Designing a nanobody against a cytidyltransferase-like protein

The site on this Chloroflexota cytidyltransferase-like domain-containing protein posed a mixed chemical problem. Exposed hydrophobic side chains lay among acidic groups, amides and glycine-containing loops, and covering such a surface means displacing water without stranding polar atoms.

Target sequence: MYGDLDCIDDLFNEIIDYVVINTDGEVVSSKKIVDKPKAFLSGYFNPLHSGHQILASVAGNELGTQVYFELAISSIGKSELTRDELFKRVLQFNGIAPVVLTNADMFYKKAILFNGVTFVVGWDTAVRIIDPLYYGGEIKEMYSKLRGIMGANCRFLVAGRLDKDRFYTLDNINIPKEFEDMFISVPEDKFRIDLSSTDLRKK

Starting nanobody: QVQLQESGGGLVQAGGSLRLSCKASGITFRISVITWYRQAPGKERELVALIFRKGGRYTVDSVKGRFTISRDNVQNTVYLEMNNLKPEDTAVYYCNAKIIGSYDQYWGQGTQVTVSS

All structures were modeled, and each statement about binding is a prediction computed from the modeled interface, not a measurement. Residues are numbered sequentially along each chain, without an antibody numbering scheme. Every change was made in the nanobody, and each design was compared with the parent, the best design up to that point.

1. R57->T in CDR2 was predicted to bind worse. R57 had formed a salt bridge with target D4 and a backbone hydrogen bond with target G3. Threonine is short and neutral, so losing the charge pair was a plausible cause, although the variant gave no reliable pose to inspect.

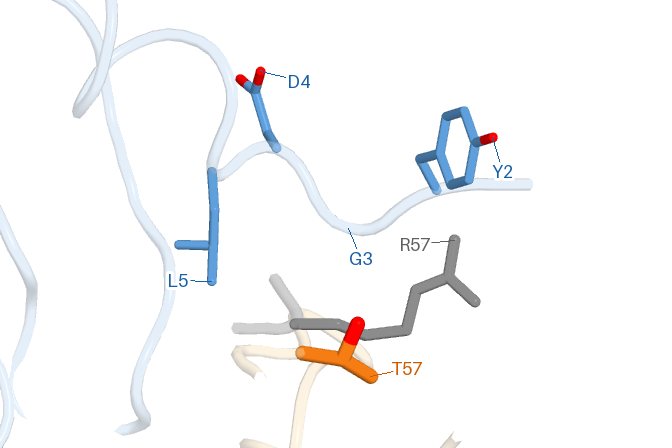
R57->T near target G3 and D4, with the old side chain gray, the new one orange and target residues blue. The close-ups each come from a single predicted structure, whose polar contacts are dashed; a bond that most other predictions lack is treated as absent in the text.

2. F52->N and G56->H in CDR2, with Y103->L in CDR3, were disfavored by the calculation. F52 had rested against target G25, V27, F87 and N94, a largely nonpolar patch that asparagine would cover poorly. G56 had grazed the target, and Y103 had hydrogen-bonded to target Q53. No dependable complex emerged to separate these effects.

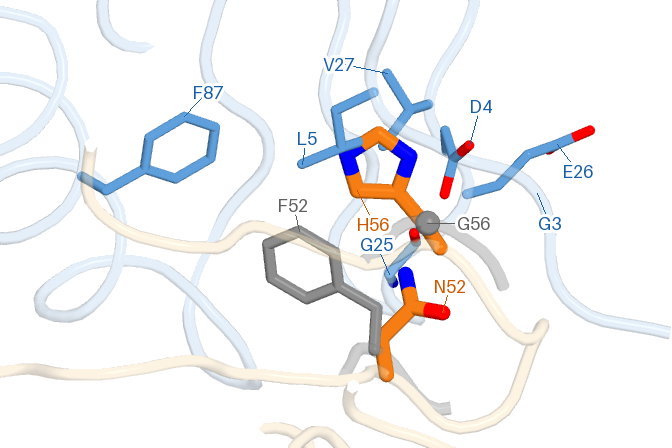
F52->N and G56->H near target G3, G25, V27 and F87.

3. Combining F52->L, R57->T and Y103->P gave a predicted loss. This removed two contacting aromatic rings and the salt bridge to target D4, leaving the pose uncertain. R57->T had already been disfavored alone, so little could be inferred about its companions.

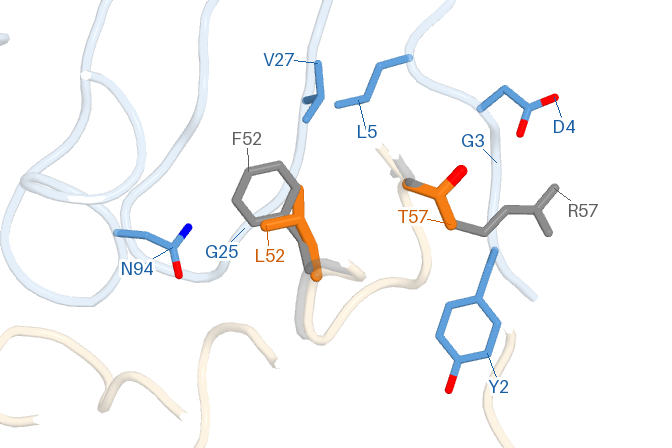
F52->L and R57->T near target D4, G25, V27 and N94.

4. With V33->L in CDR1 and L50->I and G55->D in CDR2, predicted binding was weaker. V33 and L50 had both touched target L91, where even conservative changes of shape might spoil the fit. G55->D also put an acid near the target's acidic N-terminal loop. Without a credible pose, both explanations remained conjecture.

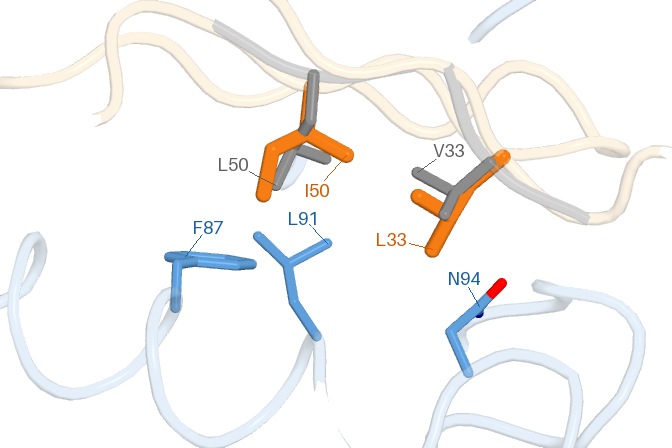
L50->I and V33->L near target F87, L91 and N94.

5. V33->A, F52->Y and G55->F together were predicted to impair binding. Alanine offered less surface to target L91 and N94, tyrosine added a hydroxyl to a packed ring, and phenylalanine added bulk where glycine had skimmed target Y2 and G3. The docking was unresolved, and no single change could be blamed.

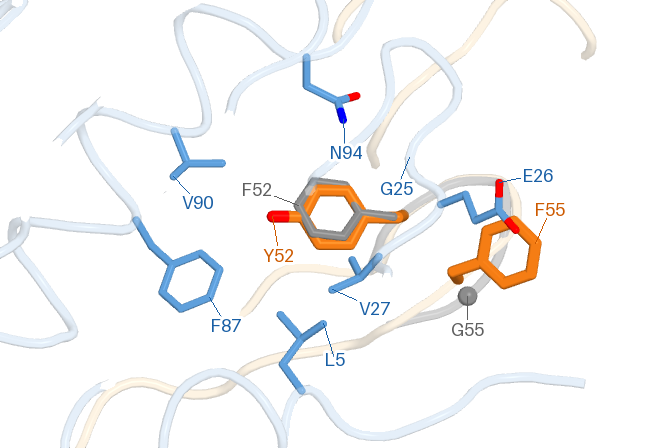
F52->Y and G55->F near target L5, V27, F87 and N94.

6. Y103->P alone was predicted to bind better and became the parent. Y103 had hydrogen-bonded to target Q53 and leaned on target I96, whereas proline only brushed I96. Elsewhere, binder K98 gained a hydrogen bond to the backbone of target L91, and packing against target D24 passed from binder K54 to S32. The benefit may therefore have come from a resettled interface.

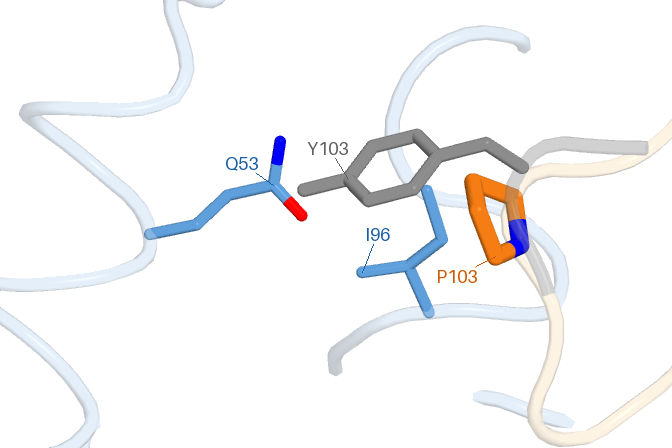
Y103->P beside target Q53 and I96.

7. F52->L with Y58->H, both in CDR2, produced a large predicted loss. Y58 had lain against target R83, D84 and F87, hydrogen-bonding to D84 at both backbone and side chain. Histidine probably lacked that reach, while leucine offered less surface than F52. No convincing pose remained.

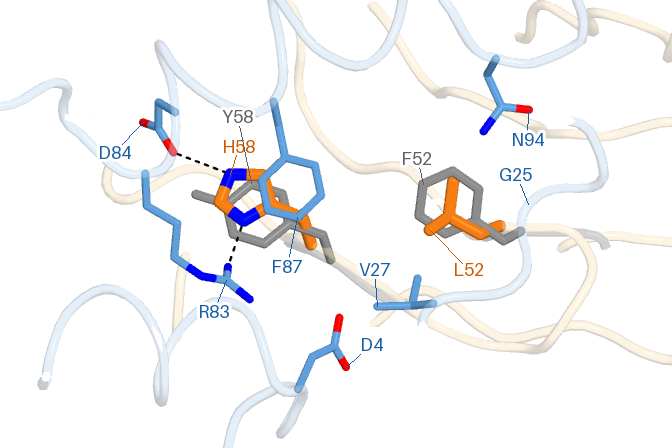
F52->L and Y58->H near target V27, R83, D84 and F87.

8. L50->K, G56->P and G101->L were strongly disfavored as a set. Lysine brought charge to a hydrophobic contact with target F87 and L91, and proline constrained CDR2. In CDR3, leucine replaced a glycine whose backbone had paired with target G95. Any of these could explain the failure to dock reliably.

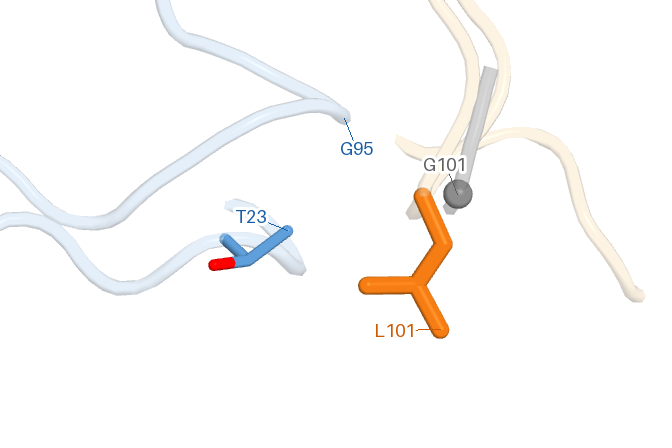
G101->L near target T23 and G95.

9. G56->K by itself was predicted to bind much worse, with no trustworthy pose. G56 had scarcely touched target G3 and L5, so its contacts did not explain the loss. The loop may have needed glycine's small size or unusual backbone angles.

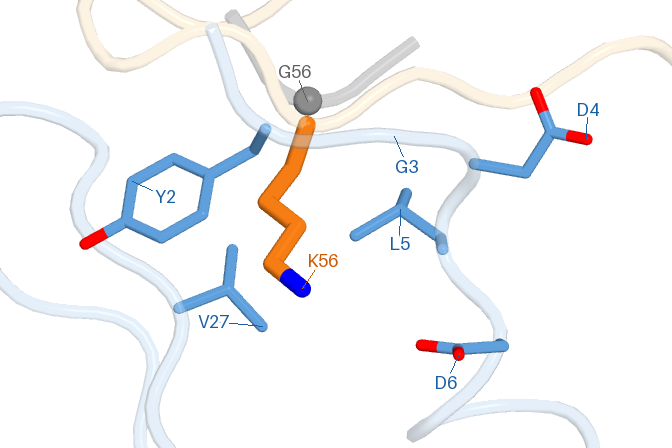
G56->K near target G3, D4 and L5.

10. Predicted binding was far weaker with V33->L and the CDR2 change K54->R. K54 had made a salt bridge with target D24, and V33 had fitted against target L91 and N94. Charge and hydrophobicity were preserved, suggesting a problem of shape, but the model was too uncertain to locate it.

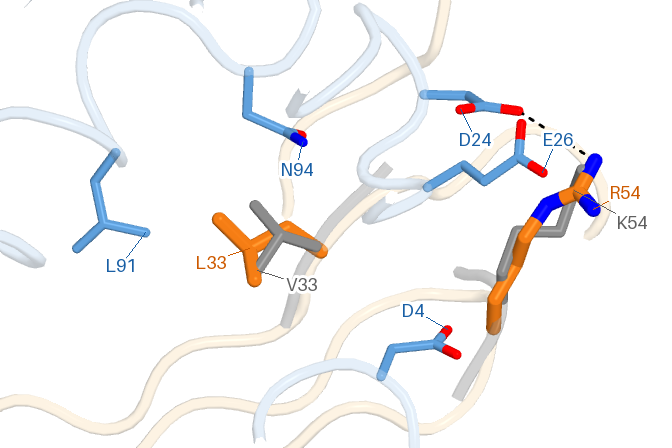
K54->R and V33->L near target D24, E26, L91 and N94.

11. S32->T in CDR1, with F52->N and Y58->K, was predicted to impair binding severely. Threonine added a methyl group beside target D24, and both rings that had met target F87 were gone. Lysine's possible attraction to target D84 apparently could not compensate, and no clear binding mode was found.

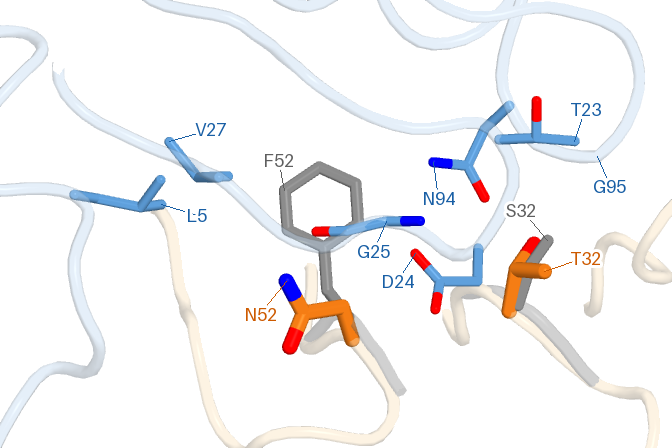
F52->N and S32->T near target D24, G25, V27 and N94.

12. R57->T, now made on the P103 parent, was a large predicted loss. Here R57 had only grazed target L5, so a broken salt bridge could not be the whole explanation. The variant again lacked a reliable pose. Arginine may have supplied longer-range attraction, or β-branched threonine may have distorted the loop.

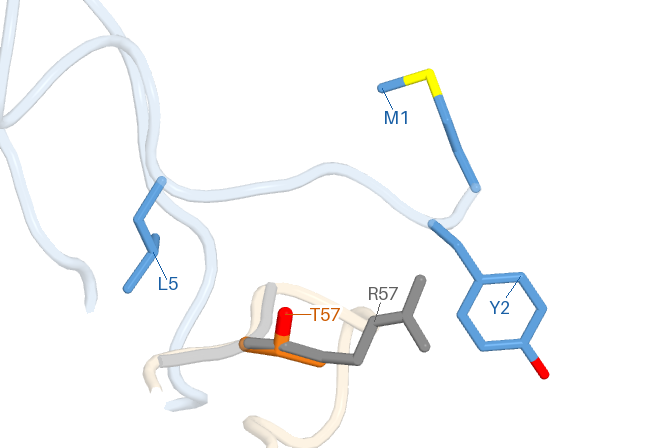
R57->T near target M1, Y2 and L5.

13. The calculation strongly disfavored Y58->V with the CDR3 changes I99->L and G101->H. Valine could not reproduce tyrosine's side-chain hydrogen bonding to target D84. I99 had lightly touched target G95, and histidine might have crowded the backbone pairing there. The pose was indeterminate, as was each change's share.

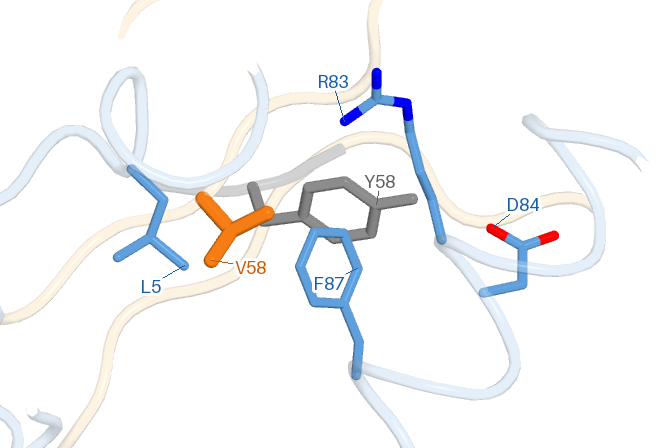
Y58->V near target R83, D84 and F87.

14. S32->A, F52->Y and P103->V were predicted to bind much better, and all were carried forward. Y52 kept contact with target L5, G25, V27 and N94, exchanged F87 for I21, and added a hydrogen bond to N94. V103 packed against target I96, which proline had only brushed, while A32 stayed against target D24. Binder D61 also gained packing against target D84. The hydroxyl and the fuller hydrophobic contact plausibly helped, but neither was isolated, and Y52 had also appeared in disfavored design 5.

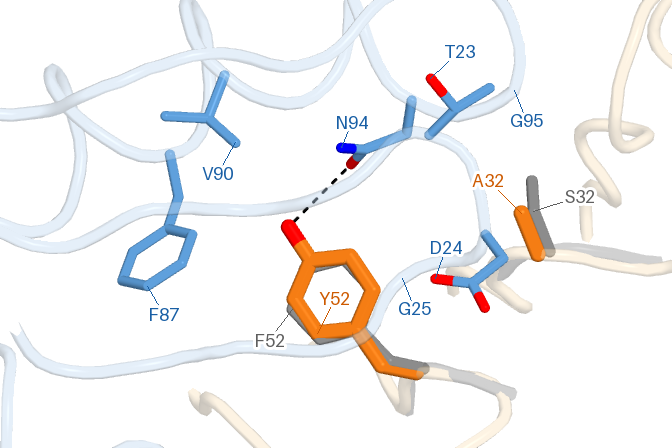
F52->Y and S32->A near target D24, G25, F87 and N94.

15. F29->N in CDR1 with K54->Y was predicted to improve binding, giving a new parent. Position 29 made no persistent target contact before or after. K54 had by then only packed against target E26; tyrosine kept that contact and added packing and a hydrogen bond with target D24. This made Y54 the likelier contributor, though an indirect effect of N29 remained possible.

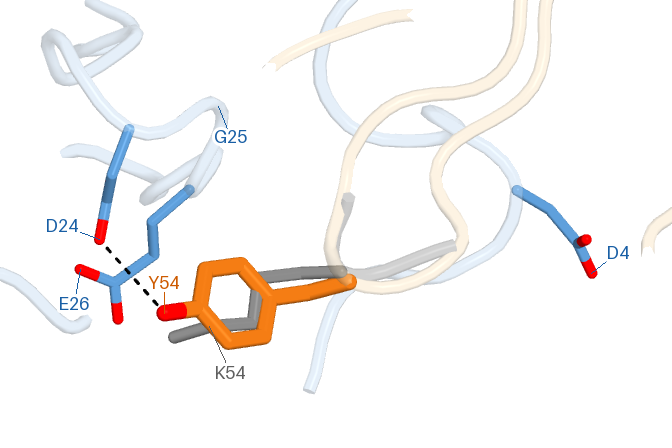
K54->Y beside target D24, G25 and E26.

16. K98->D in CDR3 left predicted binding much weaker. K98 had stretched along target L91 and N94 and hydrogen-bonded to the L91 backbone. Aspartate is shorter, oppositely charged and unable to donate a side-chain hydrogen bond, which probably explained why no firm pose was obtained.

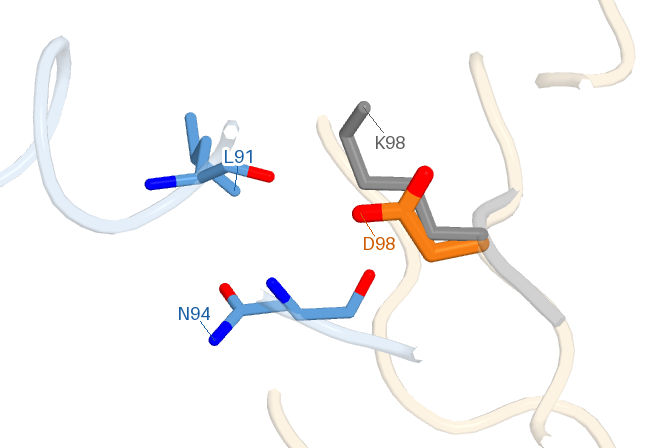
K98->D near target L91 and N94.

17. Y52->N with I100->L in CDR3 was predicted to bind worse. N52 hydrogen-bonded to the backbone of target G25 but gave up the ring's broad packing and its bond to target N94. L100 touched target D24 as isoleucine had, while binder K98 lost its bond to target L91. One new hydrogen bond apparently did not repay these losses.

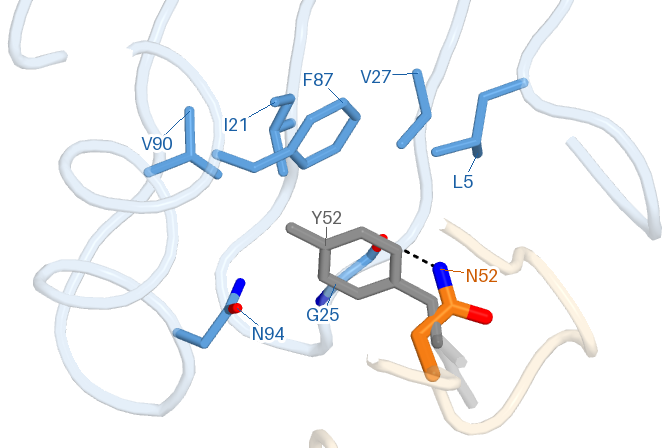
Y52->N near target I21, G25, V27 and N94.

Design 15 was the best overall and was predicted to bind far better than the start, with a confidently modeled interface. It carried F29->N, S32->A, F52->Y, K54->Y and Y103->V.

Final nanobody: QVQLQESGGGLVQAGGSLRLSCKASGITNRIAVITWYRQAPGKERELVALIYRYGGRYTVDSVKGRFTISRDNVQNTVYLEMNNLKPEDTAVYYCNAKIIGSVDQYWGQGTQVTVSS

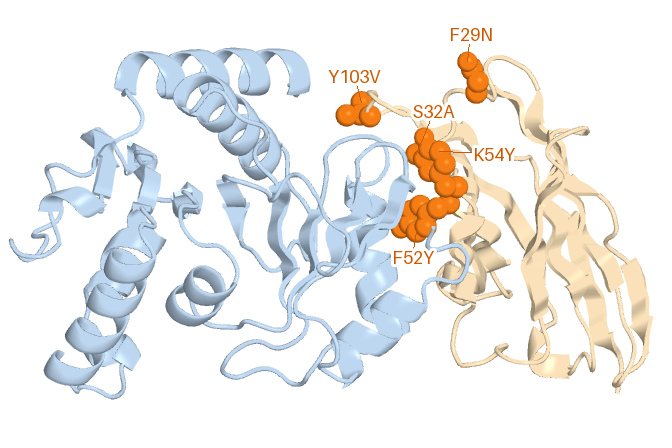
The final complex, with the target pale blue, the binder pale orange and side chains differing from the start as orange spheres.

The predictions favored hydrophobic cover combined with well-placed hydrogen bond donors. Binder V33 and L50 covered target L91, and V103 met target I96. Tyrosine suited binder position 52 against target V27 and N94, position 54 against target D24 and E26, and position 58 against target D84 and F87. Long, basic side chains were preferred at binder 98, which reached the backbone of target L91, and at 57, which finally paired with target D4 again.

The calculations also favored small residues at binder 32 and 56, and were consistent with keeping G101 for backbone pairing with target G95. They argued against threonine at 57, lysine at 56 and aspartate at 98, each tested alone. Shrinking the rings at 52 and 58 or reshaping 33 and 50 also looked best avoided, although that evidence came only from combined changes.